User: Which surface of the bacterial YlxP-like protein does this antibody Fv cover?

Target: MKNNTCIIGSLVFEIEIPDAFSLKEKRRVLNSLKTKIKNKFNVSISEIGEKDIWNRSVLAVVTVSDSRNFVDEILQKVVNFFENFAYINILSIREEIL

Starting binder: VH: QVQLVQSGAEVKKPGSSVKVSCKASGYSITEQRLHWVRQAPGQGLEWIGYIIDFGGRIEYNQKFKDKATITADESTNTAYMELSSLRSEDTAVYYCARLQIYGSYWGQGTLVTVSS VL: DIQMTQSPSTLSASVGDRVTITCSASSSVNFLHWYQQKPGKAPKLLIYTASNLESGVPARFSGSGSGTEFTLTISSLQPDDFATYYCHQISSARGTFGQGTKVEVK

Co-folded model of the target and the binder:
Amino acid sequence: MKNNTCIIGSLVFEIEIPDAFSLKEKRRVLNSLKTKIKNKFNVSISEIGEKDIWNRSVLAVVTVSDSRNFVDEILQKVVNFFENFAYINILSIREEIL
Amino acid sequence: QVQLVQSGAEVKKPGSSVKVSCKASGYSITEQRLHWVRQAPGQGLEWIGYIIDFGGRIEYNQKFKDKATITADESTNTAYMELSSLRSEDTAVYYCARLQIYGSYWGQGTLVTVSS
Amino acid sequence: DIQMTQSPSTLSASVGDRVTITCSASSSVNFLHWYQQKPGKAPKLLIYTASNLESGVPARFSGSGSGTEFTLTISSLQPDDFATYYCHQISSARGTFGQGTKVEVK
């Protein structure tokens, strides 16, 4: 009998980095964000778009659990973390739970 | 559970100052923007400003930049807003709030009455 | 800062009416919320990110719109819905409110 629940949650953020004026400055901000997110949450995070644009990025965040409520909670906490990360502005969020 | 509990109502004379407190529980004020919003009697909501201690950023609505001073004390998990040189038009309910993309939390409001 | 303008300022309605409130922004808004406020109470979040119902909010409330134009709709007004409604943009952290729409008994 197989009732193994696998809930996958994802977030795709489009962000602006208003104080970045080079790809090096952008990477410093993104690396700080990625490191803090990975240290605080059990998630995977990657830049998936706008990689060659100094002041923009598209970041994907993914988590997995057997509980839909836990996935919802983690995604909300991640959004809250991005929202309070002072070096970026969020332009859009796409959330998906599979 | 997140709660924002504000200090009690104040009656003040013109020309004086008042400091309203907002004690947070259920989270650390160093991690979240905390906003101040006022509502004069019979009027709408006006954004005053916010503080976020993470990164040390304070932003003010230009209208209130010379009227309000927002601070925070991490050791007591409490934010403050001081209003200076009070005038009768400063009479309002003052709220502290977390205003987030996925929700909001509001203090109960603090009535400040300025009367001669 | 982005200015938010609500229409109408006051609306007289009867129980059962469909009520529509609009909110216009001076420039494009990424995230817009709708609040309900009753006298002596803090604002209560109804709709977040233009169209999503907050937990515990009745299904008769709905929101729509993007960019600079947004709408709050109450499909069949109930006695509990007589209140003042505010839109609020949160996109720039320097959030601003509409001036409010008072929905009152006809």

Reply: It covers a helix face from Gln76 to Asn84 and the neighboring strand from Ile90 to Glu95. All structures and binding effects here are computed, not measured. Numbering is sequential along each chain, and residues not marked heavy-chain or light-chain are the target's.

User: Heavy-chain Arg57 grazes Ala86, and light-chain Asn30 rests on Leu91. My colleague expects heavy-chain R57F with light-chain N30D to bind more poorly. Is that so?

Reply: Yes, predicted binding falls. The phenylalanine meets Ala86 and Tyr87, but the aspartate only skims Leu91 and Ser92, and heavy-chain Ile101 leaves Ile93. Lost strand packing may outweigh the gain.

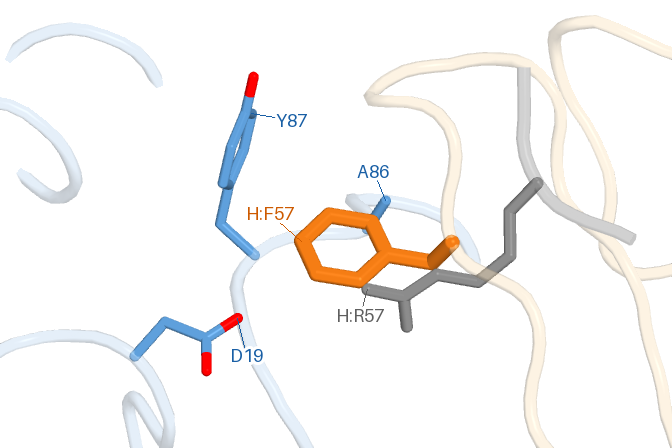
Heavy-chain R57F near Ala86 and Tyr87, with the old side chain gray, the new orange and target residues blue. Dashes in these pictures mark polar contacts in a single prediction; the text follows the consensus of the predictions, so the two can differ.

User: In CDR-H3, heavy-chain Tyr102 lies against Gln76 and Val79 and hydrogen-bonds to Glu95. Tell me if Y102A compromises predicted binding.

Reply: It does. Alanine makes no lasting contact, probably being too short to bridge helix and strand.

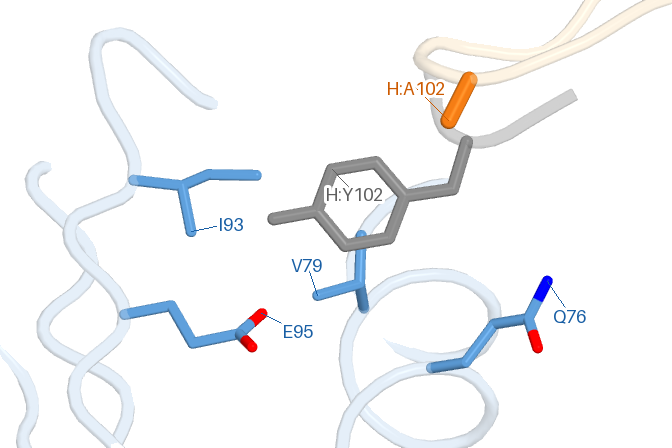
Heavy-chain Y102A near Gln76, Val79 and Glu95.

User: Heavy-chain Arg33 hydrogen-bonds to Glu83's backbone and, through its own backbone, to Asn84. How would you describe the impact of heavy-chain R33F/Y102G?

Reply: Strongly negative, the prediction says, with no reliable binding arrangement. Both changes remove hydrogen-bonding side chains, so either could be responsible.

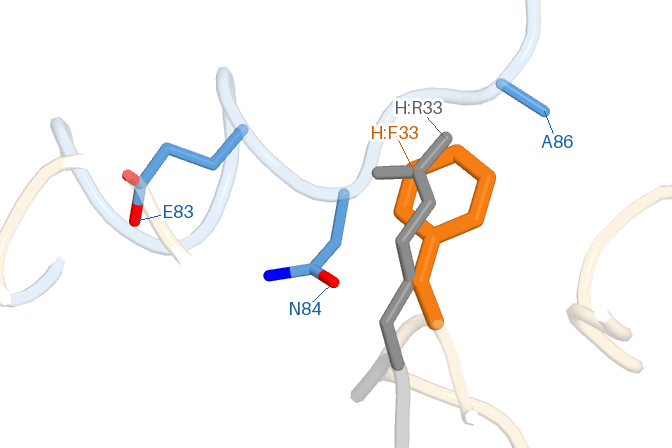
Heavy-chain R33F near Glu83 and Asn84.

User: Heavy-chain Leu99 brushes Glu83. Say whether heavy-chain L99W/Y102I, which also replaces that bridging tyrosine, hurts or helps.

Reply: It hurts predicted binding badly, leaving the complex uncertain. Tryptophan may crowd the loop, and isoleucine cannot hydrogen-bond to Glu95.

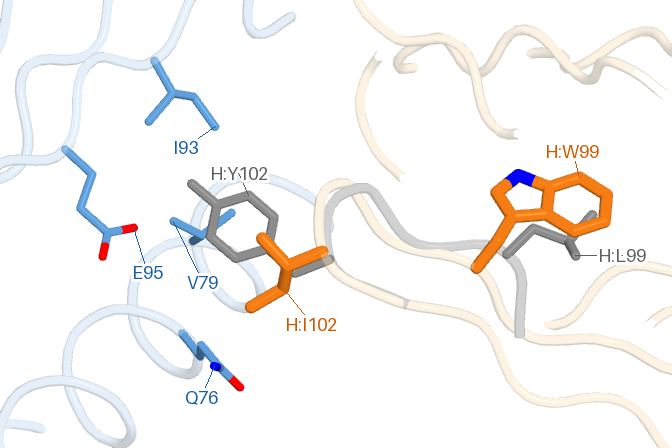
Heavy-chain L99W/Y102I laid onto the earlier pose, near Val79 and Glu95.

User: Heavy-chain Phe54 has no stable contact. Would you expect heavy-chain F54Q/L99S to loosen the hold?

Reply: Yes, the modelled hold loosens. Glutamine grazes Lys36 and Ala86, serine still brushes Glu83, and heavy-chain Gln32 loses its hydrogen bond to Asn80. The replaced residues may have supported the loops.

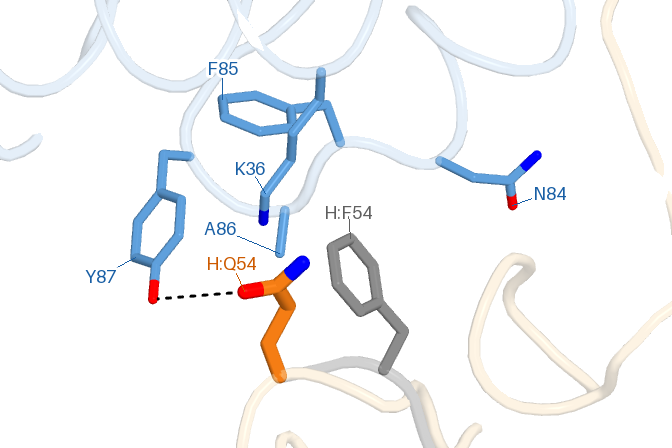
Heavy-chain F54Q near Lys36 and Ala86.

User: Heavy-chain Ile101 nestles against Glu83 and Ile93, its backbone hydrogen-bonding to Glu83. I only have budget for improvements. Does I101N qualify?

Reply: It doesn't; predicted binding drops sharply, and no convincing complex forms. Asparagine is similar in size but polar, suggesting this spot needs hydrophobic packing.

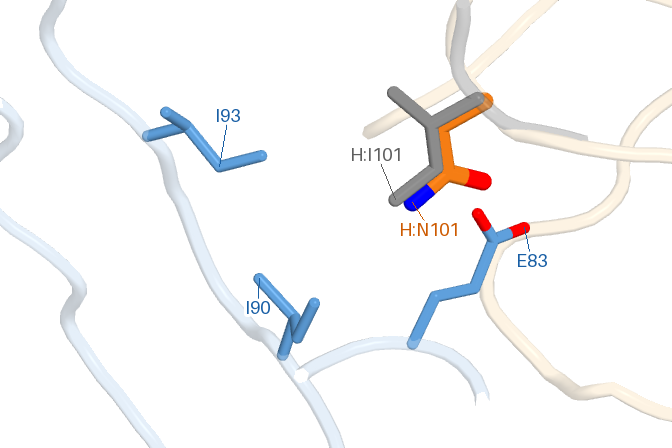
Heavy-chain I101N laid onto the earlier pose, near Ile90 and Ile93.

User: Light-chain Ile90 just reaches Glu83. My colleague expects heavy-chain I101W with light-chain I90K to trail the incumbent. Do you agree?

Reply: Yes, by far in the prediction, which cannot place the binder reliably. Tryptophan may be too bulky between helix and strand, though the lysine could also be responsible.

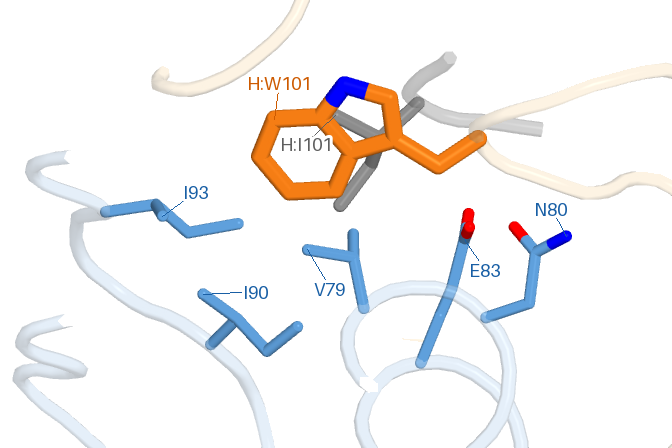
Heavy-chain I101W near Glu83, Ile90 and Ile93.

User: Heavy-chain Arg98 skims Asn80. Tell me if heavy-chain R98K with light-chain I90V, beside Glu83, compromises binding.

Reply: Yes, predicted binding suffers. Neither replacement holds a contact, heavy-chain Gln32 loses its hydrogen bonds to Asn80 and Asn84, and heavy-chain Ile52 leaves Asn84. The original residues may help position their neighbors.

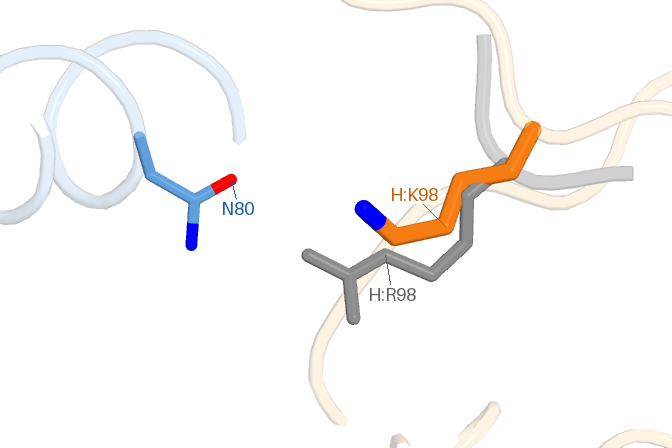
Heavy-chain R98K near Asn80.

User: Heavy-chain Gln100 lightly touches Asn80 and Glu83. How would you describe the impact of Q100E?

Reply: Positive, in the prediction, so this becomes the incumbent. Glutamate hydrogen-bonds to Asn80 and presses against Glu83. Heavy-chain Arg57 settles on Ala86 and light-chain Ser92 on Asn89, while heavy-chain Tyr102 loses its Glu95 bond. The closer fit apparently outweighs having like charges together.

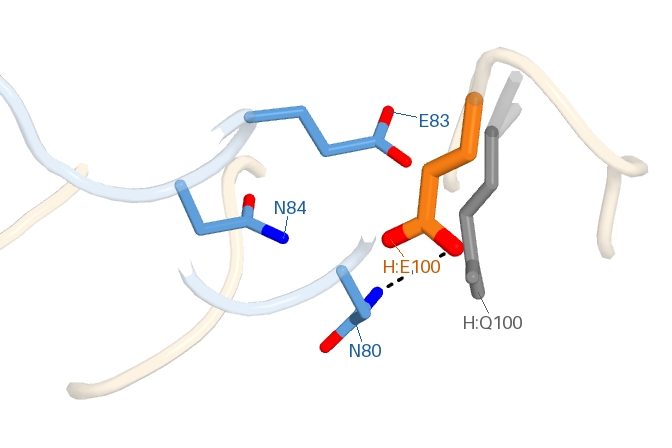
Heavy-chain Q100E near Asn80 and Glu83.

User: Light-chain Ser92 now hydrogen-bonds to Asn89. Say whether light-chain S92M with heavy-chain R98K, beside Asn80, hurts or helps.

Reply: It hurts predicted binding greatly. Methionine touches Asn89 without the hydrogen bond, and lysine grazes Asn80. Heavy-chain Tyr102 regains Glu95, but heavy-chain Gln32 loses its Asn84 bond, as in the earlier R98K trial, hinting that the arginine supports it.

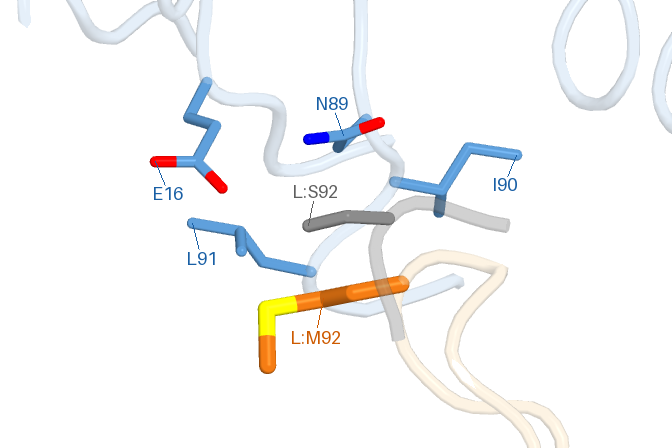
Light-chain S92M near Asn89.

User: Heavy-chain Glu100 bonds to Asn80, and heavy-chain Ile101 sits against Glu83 and Ile93. Would you expect E100A/I101K to loosen the hold?

Reply: Yes, severely; the prediction finds no dependable arrangement. Alanine forfeits the Asn80 bond, and lysine likely brings charge onto a hydrophobic patch.

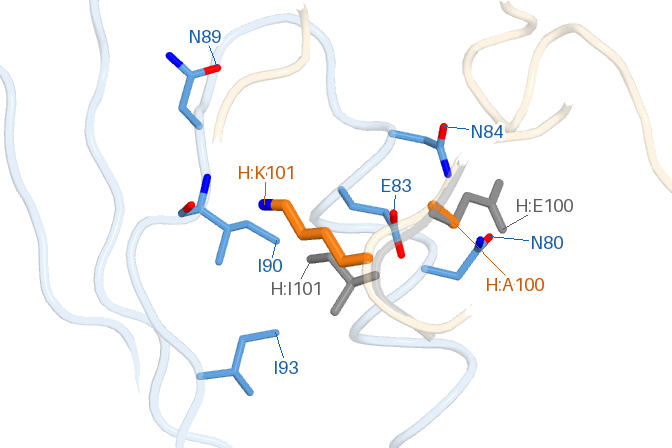
Heavy-chain E100A/I101K laid onto the earlier pose, near Asn80, Glu83 and Ile93.

User: Heavy-chain Ile52 rests on Asn84, and heavy-chain Tyr102 now just on Val79. Does I52L/Y102R qualify for my budget?

Reply: It qualifies; predicted binding rises, and both changes join Q100E in the incumbent. Leucine reaches Ala86 as well as Asn84. Arginine lies along Gln76 and Val79, hydrogen-bonds to Gln76 and forms a salt bridge with Glu95. Its length and charge seem well suited, although neither change is tested alone.

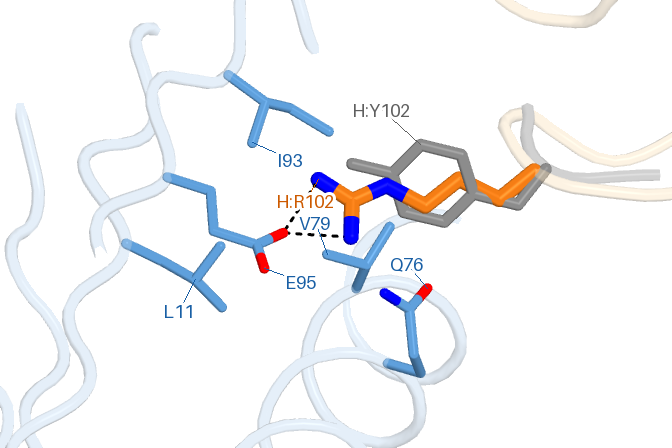
Heavy-chain Y102R near Gln76, Val79 and Glu95.

User: Heavy-chain Ile101 now also touches Ile90, and light-chain Asn30 still meets Leu91. My colleague expects heavy-chain I101F with light-chain N30V to bind more poorly. True?

Reply: Yes, predicted binding is far weaker. Phenylalanine keeps the isoleucine's contacts, but valine only grazes Leu91 and heavy-chain Arg102 loses its Gln76 bond. These shifts hardly explain so large a drop.

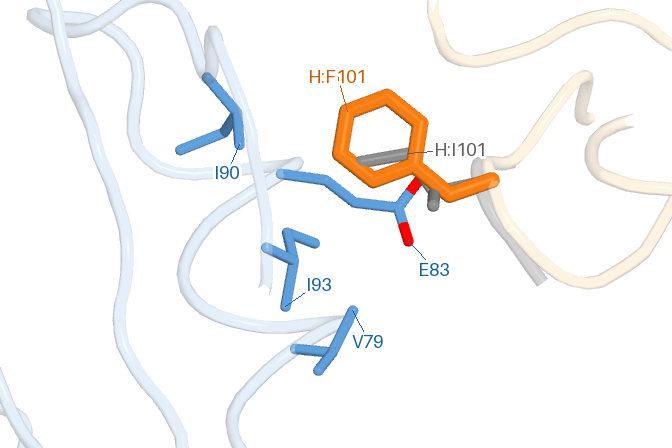
Heavy-chain I101F near Glu83, Ile90 and Ile93.

User: Heavy-chain Arg57 rests on Ala86 and hydrogen-bonds to its backbone; light-chain Ile90 now has no lasting contact. Tell me if heavy-chain R57K with light-chain I90Y compromises binding.

Reply: No, predicted binding is intact, and the incumbent stays. Lysine loses the packing but keeps the hydrogen bond, which may suffice. Tyrosine merely brushes Glu83.

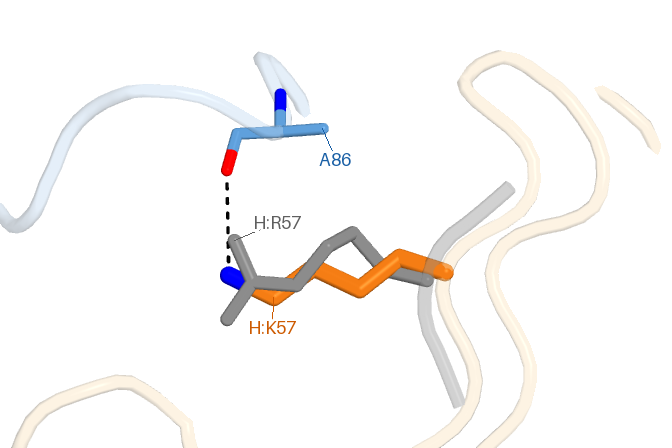
Heavy-chain R57K near Ala86.

User: Heavy-chain Gly55 skims Ala86 and Tyr87. How would you describe the impact of heavy-chain G55R with light-chain N30L, beside Leu91?

Reply: Very negative, according to the prediction, with no trustworthy complex. Arginine may not fit where glycine does, or leucine may disturb the Leu91 contact.

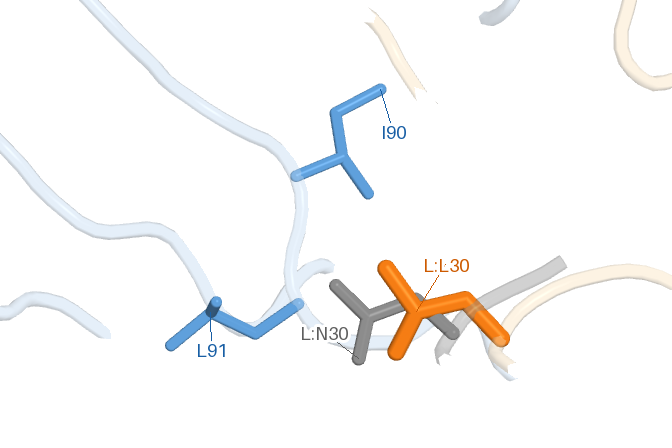
Light-chain N30L near Ile90 and Leu91.

User: Heavy-chain Gln32 hydrogen-bonds to Asn80 and Asn84. Say whether Q32Y hurts or helps.

Reply: Neither, in the prediction, so it is not kept. Tyrosine lies against both asparagines, and heavy-chain Arg102 loses its Gln76 bond. Ring packing seems to compensate for the missing hydrogen bonds.

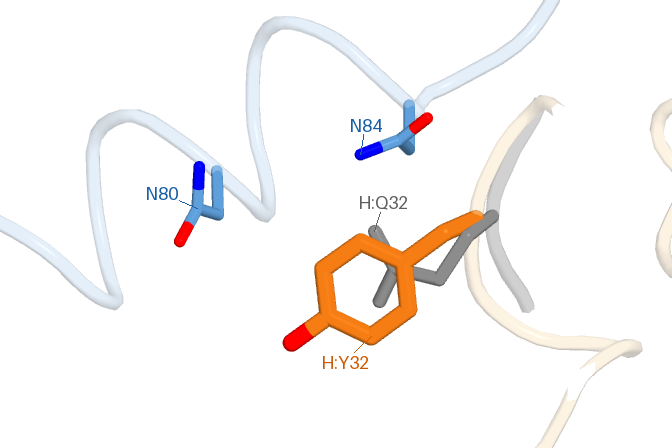
Heavy-chain Q32Y near Asn80 and Asn84.

User: Heavy-chain Glu31 grazes Lys40 and Asn84. Would you expect E31V to loosen the hold?

Reply: No, the modelled hold is about the same, and the incumbent stands. Valine brushes only Asn84, suggesting the charge near Lys40 contributes little.

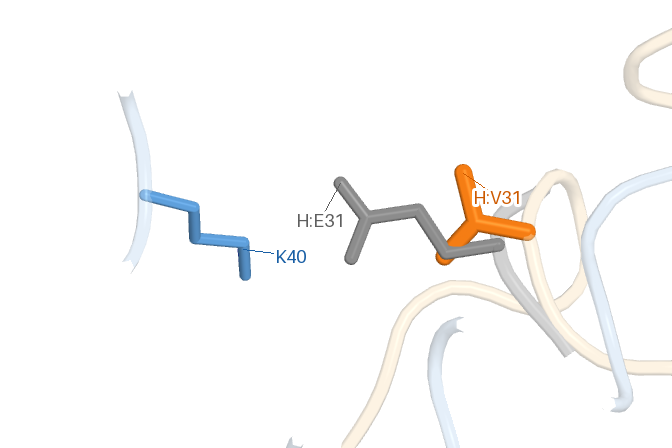
Heavy-chain E31V near Lys40.

User: Which design comes out best, and what does this target want?

Reply: Heavy-chain I52L/Q100E/Y102R, which has a confidently modelled interface and is predicted to bind far better than the start.

Final binder: VH: QVQLVQSGAEVKKPGSSVKVSCKASGYSITEQRLHWVRQAPGQGLEWIGYILDFGGRIEYNQKFKDKATITADESTNTAYMELSSLRSEDTAVYYCARLEIRGSYWGQGTLVTVSS VL: DIQMTQSPSTLSASVGDRVTITCSASSSVNFLHWYQQKPGKAPKLLIYTASNLESGVPARFSGSGSGTEFTLTISSLQPDDFATYYCHQISSARGTFGQGTKVEVK

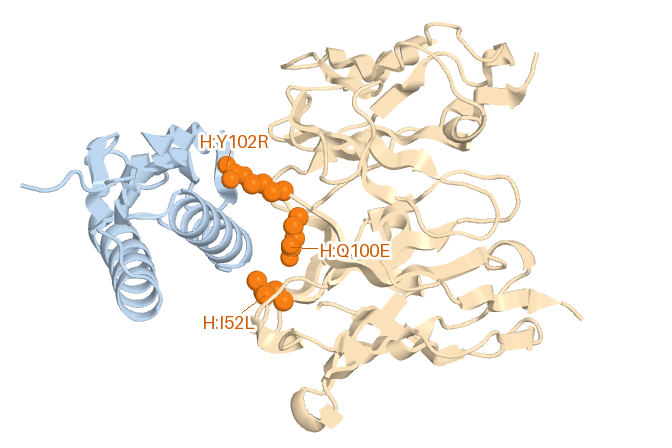
The final complex, with the target pale blue, the binder pale orange and changed side chains as orange spheres.

The predictions favor a CDR-H3 that spans helix and strand. In the heavy chain, that means glutamate at 100 for Asn80, isoleucine at 101 against Glu83, Ile90 and Ile93, and a long side chain at 102, preferably arginine, reaching Gln76, Val79 and Glu95.

Around this core, they favor heavy-chain Arg33 bonding to the helix, Gln32 or tyrosine against Asn80 and Asn84, Leu52 on Asn84 and Ala86, and Arg57 or lysine at Ala86's backbone. Light-chain Asn30, Phe31 and Ser92 cover the strand.

They disfavor a polar residue at heavy-chain 101 or a short one at 102. Variants with aromatics at heavy-chain 101, or replacements of heavy-chain Arg98, heavy-chain Leu99 or light-chain Asn30, also fare poorly, though always alongside another change.